CcmA is a cell shape determination protein from Hyphomonas. The site considered here is a pair of β-strands and the short loop and helix that follow them, offering backbone hydrogen bonds, hydrophobic side chains and several charges.

Target sequence: MAADKGRAAPPPAPSPAKPAAPAGPNNVIAAGCRVIGNMTLAGSLRLGGEILGDVHCQGALVVEATGKIKGRISAAEIVLAGSLIGEIAATRRMEVSAGGRAEGSIFAPSMRVEGNAVIDGDLLIAPERSPAHIERAKVLSVLTEAPGTTPTGAAG

Starting minibinder, 70 residues: MKFEDFFKEKLKENGALELIGIDPEYFKIKPEEGLVMIELYYDNGEKPLRFYIPEEFYNEIKEEYEKENQ

Computed backbone of the complex, before any changes:
């Protein structure tokens, strides 16, 4: 059931020799869109619009130059060319491209920062095997499981 | 080699921090409750890159530097 949620199944292309577990959906929020509220995504998100609220992606969060998030943000990987403001956490890596802006509290085990990027605030870089990473990963688990300020309740 | 250059190279080697097109002029380092705060000044100090790493991670790099530069 998890592999075939409505229209998530691949078209009738692959032969039975390659049944793969789904990698999670690739989500897109286009420029001009504005979302208020909390989002939990099993896959990735490519963001050109604006989100006000908490965002958790189990995969990659790609914030395009037009993209903006204000709130609490977590993802496995974050690639930022737009603007993130608030509490930002990558569980594997974060990349701030030229023109990208990150403000507030930022955690990542691995960072890549390009010359025109702006990072303003507290950045904790804690490689995966450090005690600080272990403690921060626990906090991230609470962020992804706890309802935070949203009424999503016991949704898992 | 200066500690600052060694430190930057070690951050990259460990996958912690890679700087592209950023050439820090100097580092400010301040211990803070099991963390080490680092500020990299590269644009006349107007907007330093400030970050924290675990103290034990910093100490490992510092000890490697002292062994190789003593």
């Amino acid at each position: 059931m998890a592999a075939d949620k409505g229209r998530a199944a691949p078209p009738p292309a692959p032969s039975p020799a390659k049944p793969a577990a789904p990698a999670g959906p690739n989500n897109v929020i286009a420029a001009g869109c504005r979302v208020i509220g909390n989002m939990t995504l099993a896959g990735s998100l490519r963001l050109g619009g604006e989100i006000l609220g908490d965002v958790h992606c189990q995969g990659a969060l790609v914030v395009e130059a037009t993209g903006k998030i204000k709130g609490r943000i977590s993802a496995a990987e974050i690639v930022l060319a737009g603007s993130l403001i608030g509490e930002i956490a990558a569980t594997r890596r974060m990349e701030v491209s030229a023109g990208g802006r990150a403000e507030g509290s930022i955690f990542a085990p691995s960072m890549r920062v390009e010359g025109n990027a702006v990072i303003d605030g507290d950045l904790l870089i804690a490689p995966e095997r450090s005690p600080a990473h272990i403690e921060r990963a626990k906090v991230l688990s609470v962020l992804t499981e706890a309802p935070g300020t949203t009424p999503t309740g016991a949704a898992g | 080699m200066k500690f600052e250059d060694f430190f930057k190279e070690k951050l990259k080697e460990n996958g912690a921090l890679e700087l592209i097109g950023i050439d820090p002029e100097y580092f400010k380092i301040k211990p803070e409750e099991g963390l080490v705060m680092i500020e990299l000044y590269y644009d006349n100090g107007e907007k330093p890159l400030r970050f924290y790493i675990p103290e034990e991670f910093y100490n490992e790099i510092k000890e490697e530097y002292e062994k190789e530069n003593q």

All structures here are modeled, and every effect on binding is a prediction rather than a measurement.

Binder strand 1 pairs with the target around Met111 and Val113, and binder strand 4 pairs with target Leu123 and Ile125. Each candidate is made from, and compared with, the best design so far, called the reference. Mutations always refer to the binder.

## Candidate 1: I20V+Y52R

Ile20 in strand 1 rests against target Arg112 and Glu114, and Tyr52 in strand 4 against target Asp122 and Leu124. The candidate scores above the starting design and becomes the reference. Val20 keeps the same partners, while Arg52 retains the backbone pairing and trades packing for a salt bridge to Asp122. Charge complementarity is a plausible reason, though neither mutation is tested alone.

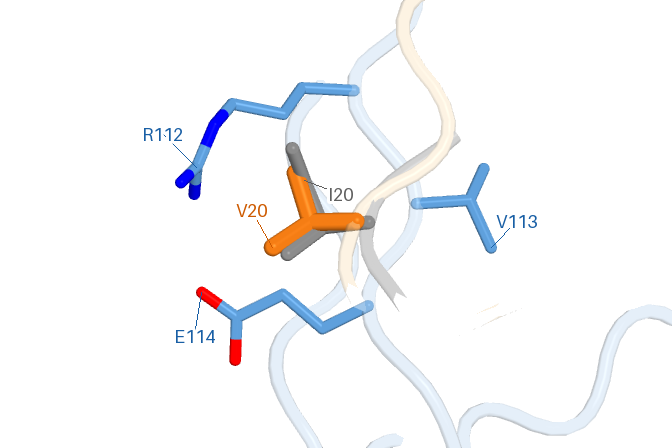
I20V beside target Arg112, Val113 and Glu114, with the old side chain gray, the new one orange and target residues blue. Here and below, any dashes link polar atoms that lie close in one sampled model; the text follows the consensus of the predictions, so the two can differ.

## Candidate 2: G15M+K47N

Both positions lie in loops: the Gly15 backbone hydrogen-bonds to target Ser110, and Lys47 forms a salt bridge with target Asp120. The pair is computed to be strongly unfavorable, and no reliable binding arrangement emerges. The turn may need glycine's flexibility, or the lost charge may matter.

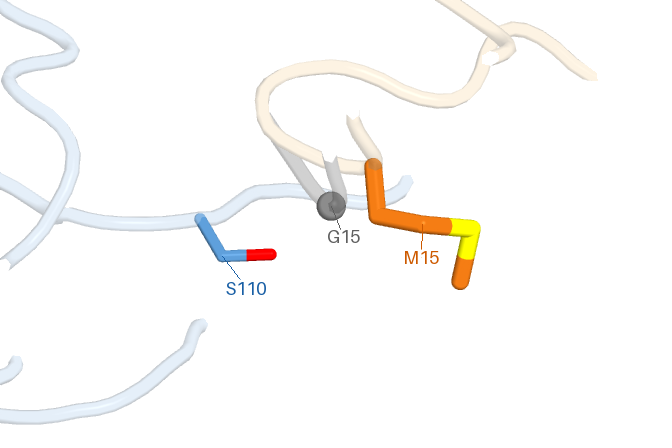
G15M beside target Ser110.

## Candidate 3: I53Q

Ile53 in strand 4 lies against target Ile125. With glutamine there, the binder is predicted to bind more weakly. The contact persists, but a polar amide is probably a poorer partner for the target's hydrocarbon side chain.

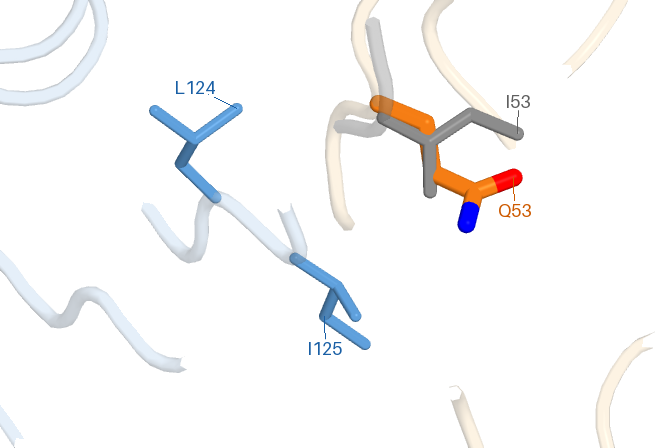
I53Q near target Leu124 and Ile125, with the old binder laid onto the new pose.

## Candidate 4: L17I+R52Y

Leu17 in strand 1 touches target Met111 and Ile125, and Arg52 pairs with target Asp122. This candidate scores far below the reference and cannot be placed on the target with confidence. Restoring tyrosine removes the charge needed for the salt bridge, a likely cost, although the change at 17 may contribute.

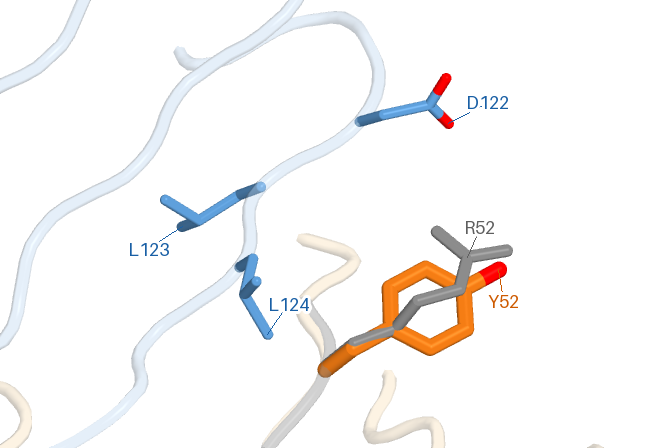
R52Y near target Asp122, Leu123 and Leu124, with the variant laid onto the earlier pose.

## Candidate 5: E25R+P54S

Glu25 in strand 2 has no lasting target contact, whereas Pro54 in strand 4 nestles against target Ala126, Pro127 and Ser130. Together the mutations are predicted to destabilize the complex. Neither new residue holds on to the target. Losing proline's ring packing probably outweighs a new salt bridge from binder Arg50 to target Asp120.

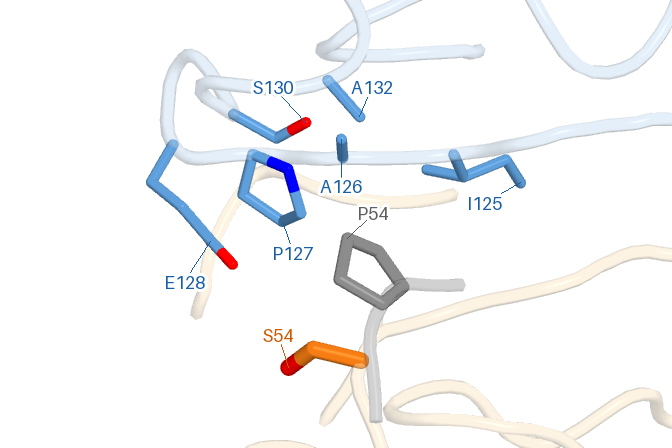
P54S near target Ala126, Pro127, Ser130 and Ala132.

## Candidate 6: I22Q+L49F

Loop residue Ile22 touches target Gly115, and Leu49 in strand 4 touches target Ile119. The candidate scores about level with the reference and is not kept. Phe49 spreads across target Val113, Ile119 and Leu123, while Gln22 lets go, so a gain and a loss may cancel.

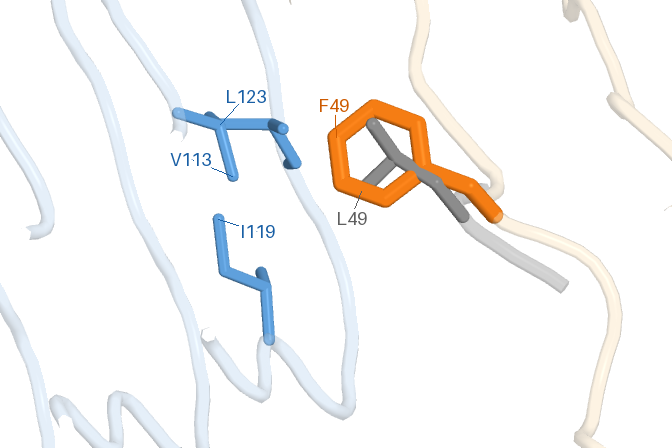
L49F beside target Val113, Ile119 and Leu123.

## Candidate 7: L17I+I53L

Leu17 and Ile53 both meet target Ile125, and Leu17 also reaches target Met111. Exchanging these isomers is computed to be unfavorable. Both positions keep their partners, so the contacts do not explain the result; side-chain branching may affect the fit.

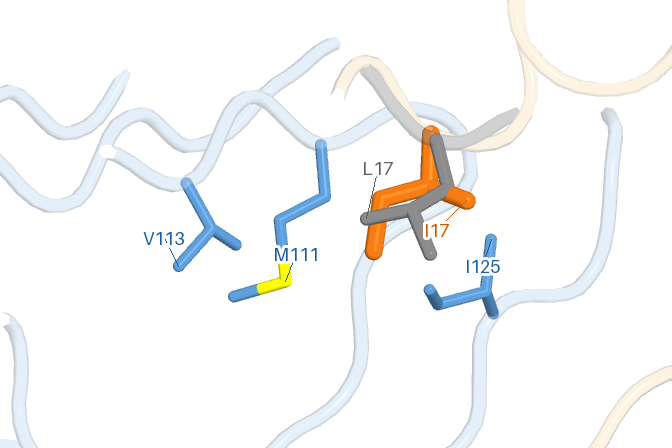
L17I beside target Met111, Val113 and Ile125.

## Candidate 8: M1S

Met1, at the binder's amino terminus, makes no persistent contact with the target. The serine variant is predicted to bind more tightly and becomes the reference. Ser1 does not engage the target either, leaving the gain unexplained by contacts.

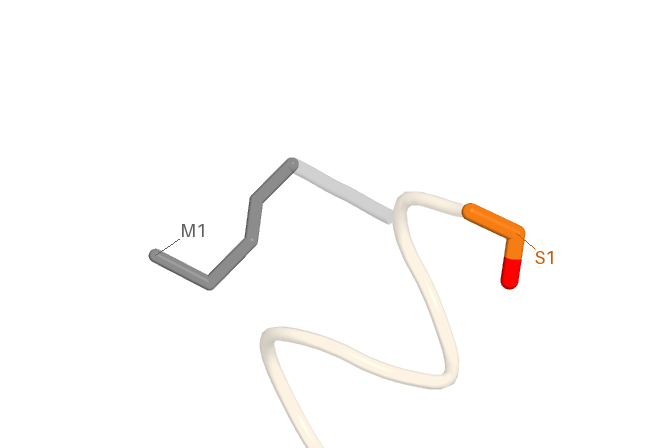
M1S, with the old binder laid onto the new pose and no target residue close enough to draw.

## Candidate 9: L49V

Leu49 extends from strand 4 to target Ile119. Shortening it to valine is predicted to destabilize the complex greatly. Val49 has no stable target contact, and binder Ile22 loses target Gly115, though binder Arg52 gains target Leu124. Since phenylalanine is tolerated in candidate 6, this position seems to need at least leucine's reach.

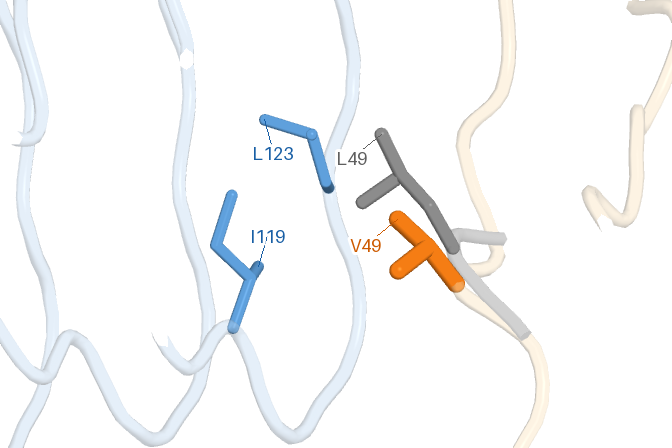
L49V near target Ile119 and Leu123.

## Candidate 10: F51S

Phe51 in strand 4 covers target Leu123 and Ile125. Serine scores far below the reference, with no dependable pose for the binder. A small polar group cannot cover this hydrophobic patch, which suggests that the ring serves as an anchor.

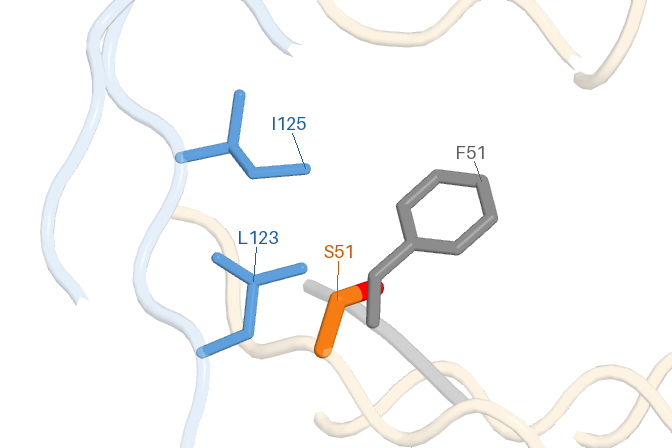
F51S near target Leu123 and Ile125.

## Candidate 11: R52L

Arg52 forms a salt bridge with target Asp122 and backbone hydrogen bonds with target Leu123 and Ile125. The leucine variant is predicted to bind much more weakly. Leu52 preserves the backbone bonds and touches target Leu124, but the salt bridge is gone. This single mutation suggests that hydrophobic contact cannot replace the charge pair.

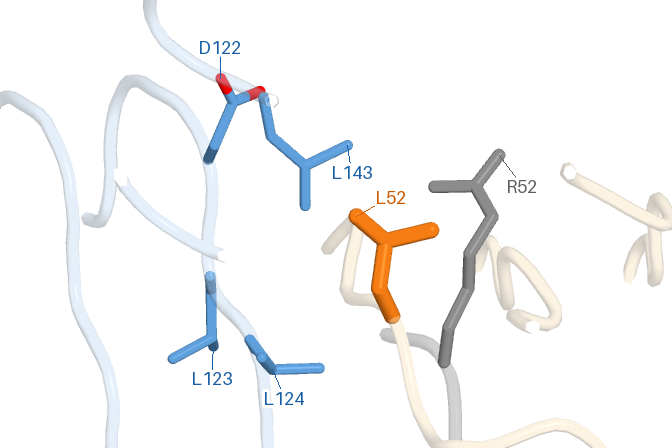
R52L beside target Asp122, Leu123, Leu124 and Leu143.

## Candidate 12: L19W+R52V

Leu19 in strand 1 only grazes target Val113, while Arg52 engages target Asp122. The combination is computed to be highly unfavorable, and its placement is uncertain. Losing arginine could be enough, as candidate 11 indicates, so the effect of the bulky tryptophan remains unknown.

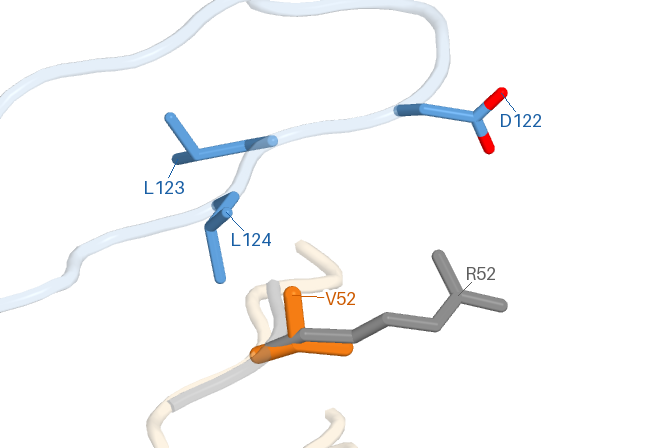
R52V near target Asp122, Leu123 and Leu124, with the variant laid onto the earlier pose.

## Candidate 13: F7L+E9K

Phe7 and Glu9 sit in helix 1, and neither has a lasting target contact. The candidate scores above the reference, and both mutations are carried forward. Leu7 and Lys9 also stay off the interface. Internal packing or overall charge might be responsible, but the contacts give no answer.

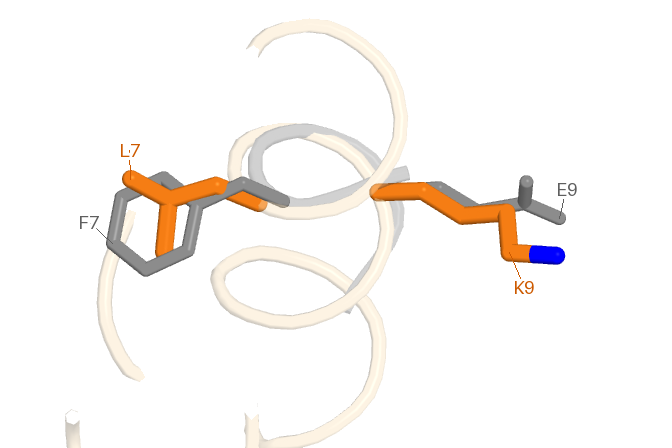
F7L+E9K, with no target residue close enough to draw.

## Candidate 14: M37L+R50P

Met37 in strand 3 lies outside the interface, while Arg50 in strand 4 forms a salt bridge with target Asp122. This pair is predicted to destabilize the complex. Pro50 merely brushes target Leu123, and binder Arg52 picks up target Leu124. Proline removes a charge and fits poorly in most strands, either of which could explain the loss.

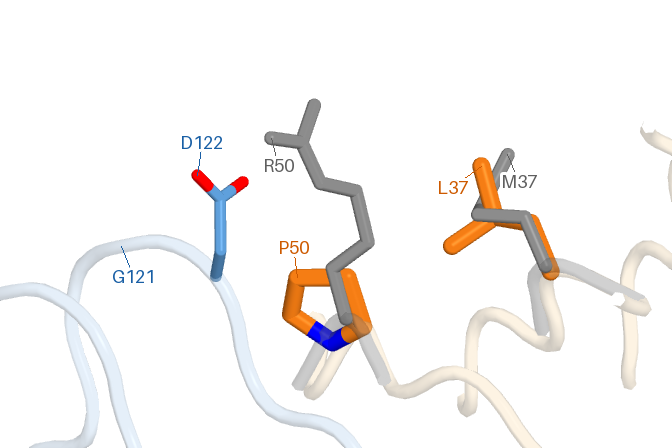
M37L+R50P, with target Gly121 and Asp122.

## Candidate 15: E4L

Glu4 in helix 1 has no regular partner on the target. Leucine here is computed to be unfavorable, though it too stays clear. Binder Ile22 and Arg52 gain packing, while binder Pro54 loses target Ala132. These mixed shifts offer no clear explanation.

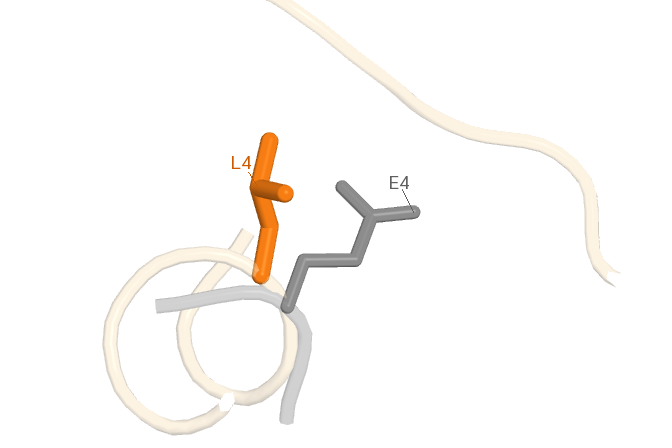
E4L, with no target residue close enough to draw.

## Candidate 16: K2S+R50P

Lys2 in helix 1 makes no sustained target contact, and Arg50 pairs with target Asp122. The candidate scores below the reference. Ser2 remains unengaged, and Pro50 only skims target Ile119, Gly121 and Leu123. The parallel with candidate 14 points toward R50P, although it is not tested alone.

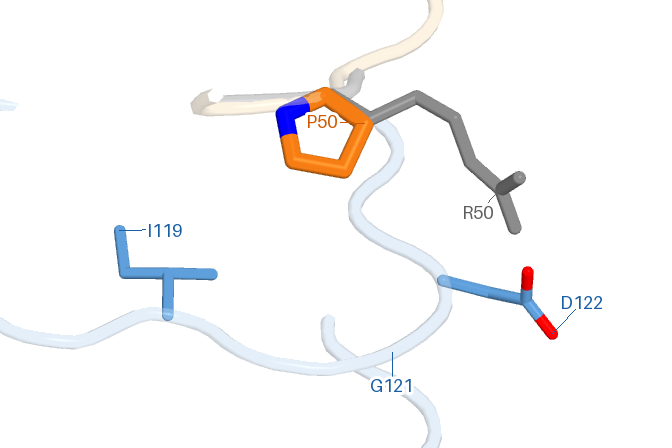
R50P near target Ile119, Gly121 and Asp122.

## Candidate 17: E18W+R52Y

Glu18 in strand 1 bonds to the target backbone at Met111 and Val113 and forms a salt bridge with target Arg112; Arg52 pairs with target Asp122. The variant is predicted to bind far more weakly, and no trustworthy pose results. Each mutation removes a complementary charge, a probable cause, but their shares cannot be separated.

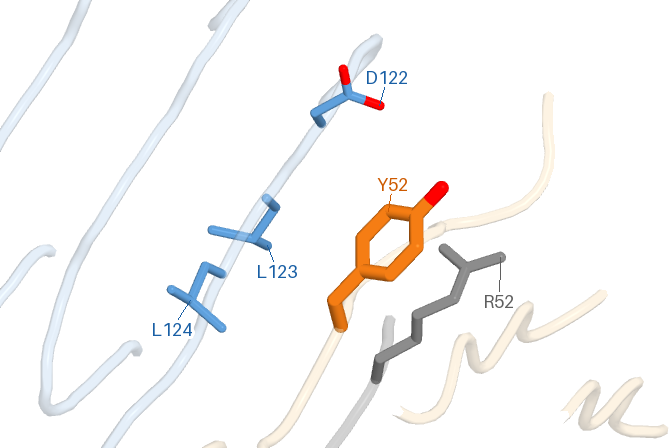
R52Y near target Asp122, Leu123 and Leu124.

## Candidate 18: E33P+M37L+E46K

Loop residue Glu33 and strand 3 residue Met37 lie off the interface, and loop residue Glu46 just brushes target Asn116. The trio is predicted to stabilize the complex and is carried forward. None of the new residues holds a target contact. Binder Ile22 gains target Val113 and Glu114, while binder Lys47 loses its salt bridge to target Asp120. The benefit may be indirect, through loop shape or charge, and cannot be assigned to one mutation.

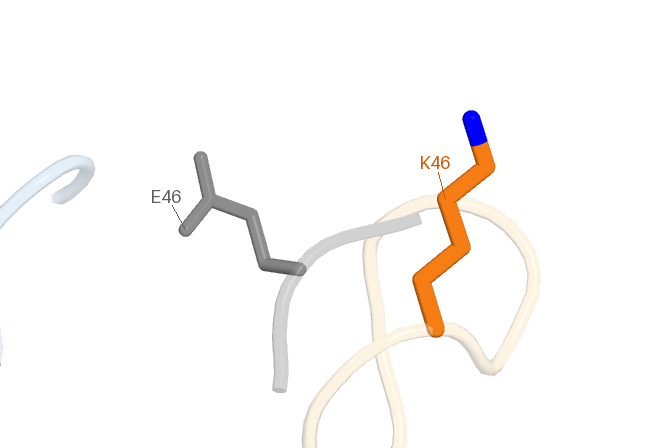
E46K, with the old binder laid onto the new pose and no target residue close enough to draw.

## Candidate 19: V20W+F51L

Val20 lies against target Arg112 and Glu114, and Phe51 against target Leu123 and Ile125. The candidate scores far below the reference. Both new residues keep those partners and contacts appear elsewhere, but binder Glu18 loses its salt bridge to Arg112. Tryptophan may disturb that pair, or leucine may cover the hydrophobic patch less well.

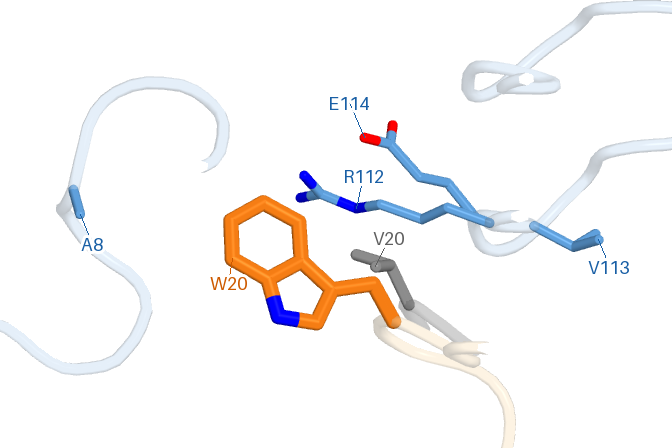
V20W near target Arg112, Val113 and Glu114, with the old binder laid onto the new pose.

## The final design and what the target favors

Candidate 18 is the best design overall. It carries M1S+F7L+E9K+I20V+E33P+M37L+E46K+Y52R, scores far above the start and has a confidently predicted interface.

Final sequence: SKFEDFLKKKLKENGALELVGIDPEYFKIKPEPGLVLIELYYDNGKKPLRFRIPEEFYNEIKEEYEKENQ

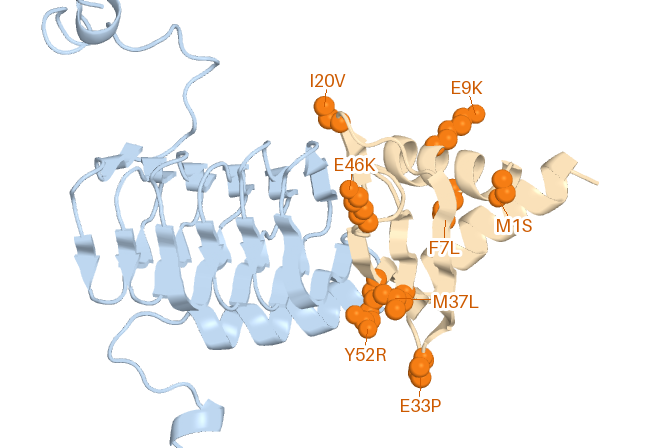
The final complex, with the target pale blue, the binder pale orange and side chains that differ from the start as orange spheres.

The predictions favor a binder that pairs backbone to backbone with both target strands, through binder positions 16, 18, 20 and 52, and matches the nearby charges. The clearest case is arginine at 52 opposite target Asp122. Binder Arg50 facing the same aspartate, and binder Glu18 facing target Arg112, also appear useful, though the evidence comes from combined mutations.

On the target's hydrophobic surface, the models favor phenylalanine at binder position 51, a nonpolar side chain at least as long as leucine at 49, and isoleucine at 53. With less certainty, they support keeping binder Gly15, Leu17, Pro54 and a compact residue at 20. Mutations away from the interface can help or hurt for reasons the contacts do not reveal.

The predictions argue against uncharged residues at binder position 52, small or polar replacements for the hydrophobic anchors, and probably proline at 50. Extra contacts elsewhere are not predicted to make up for those losses.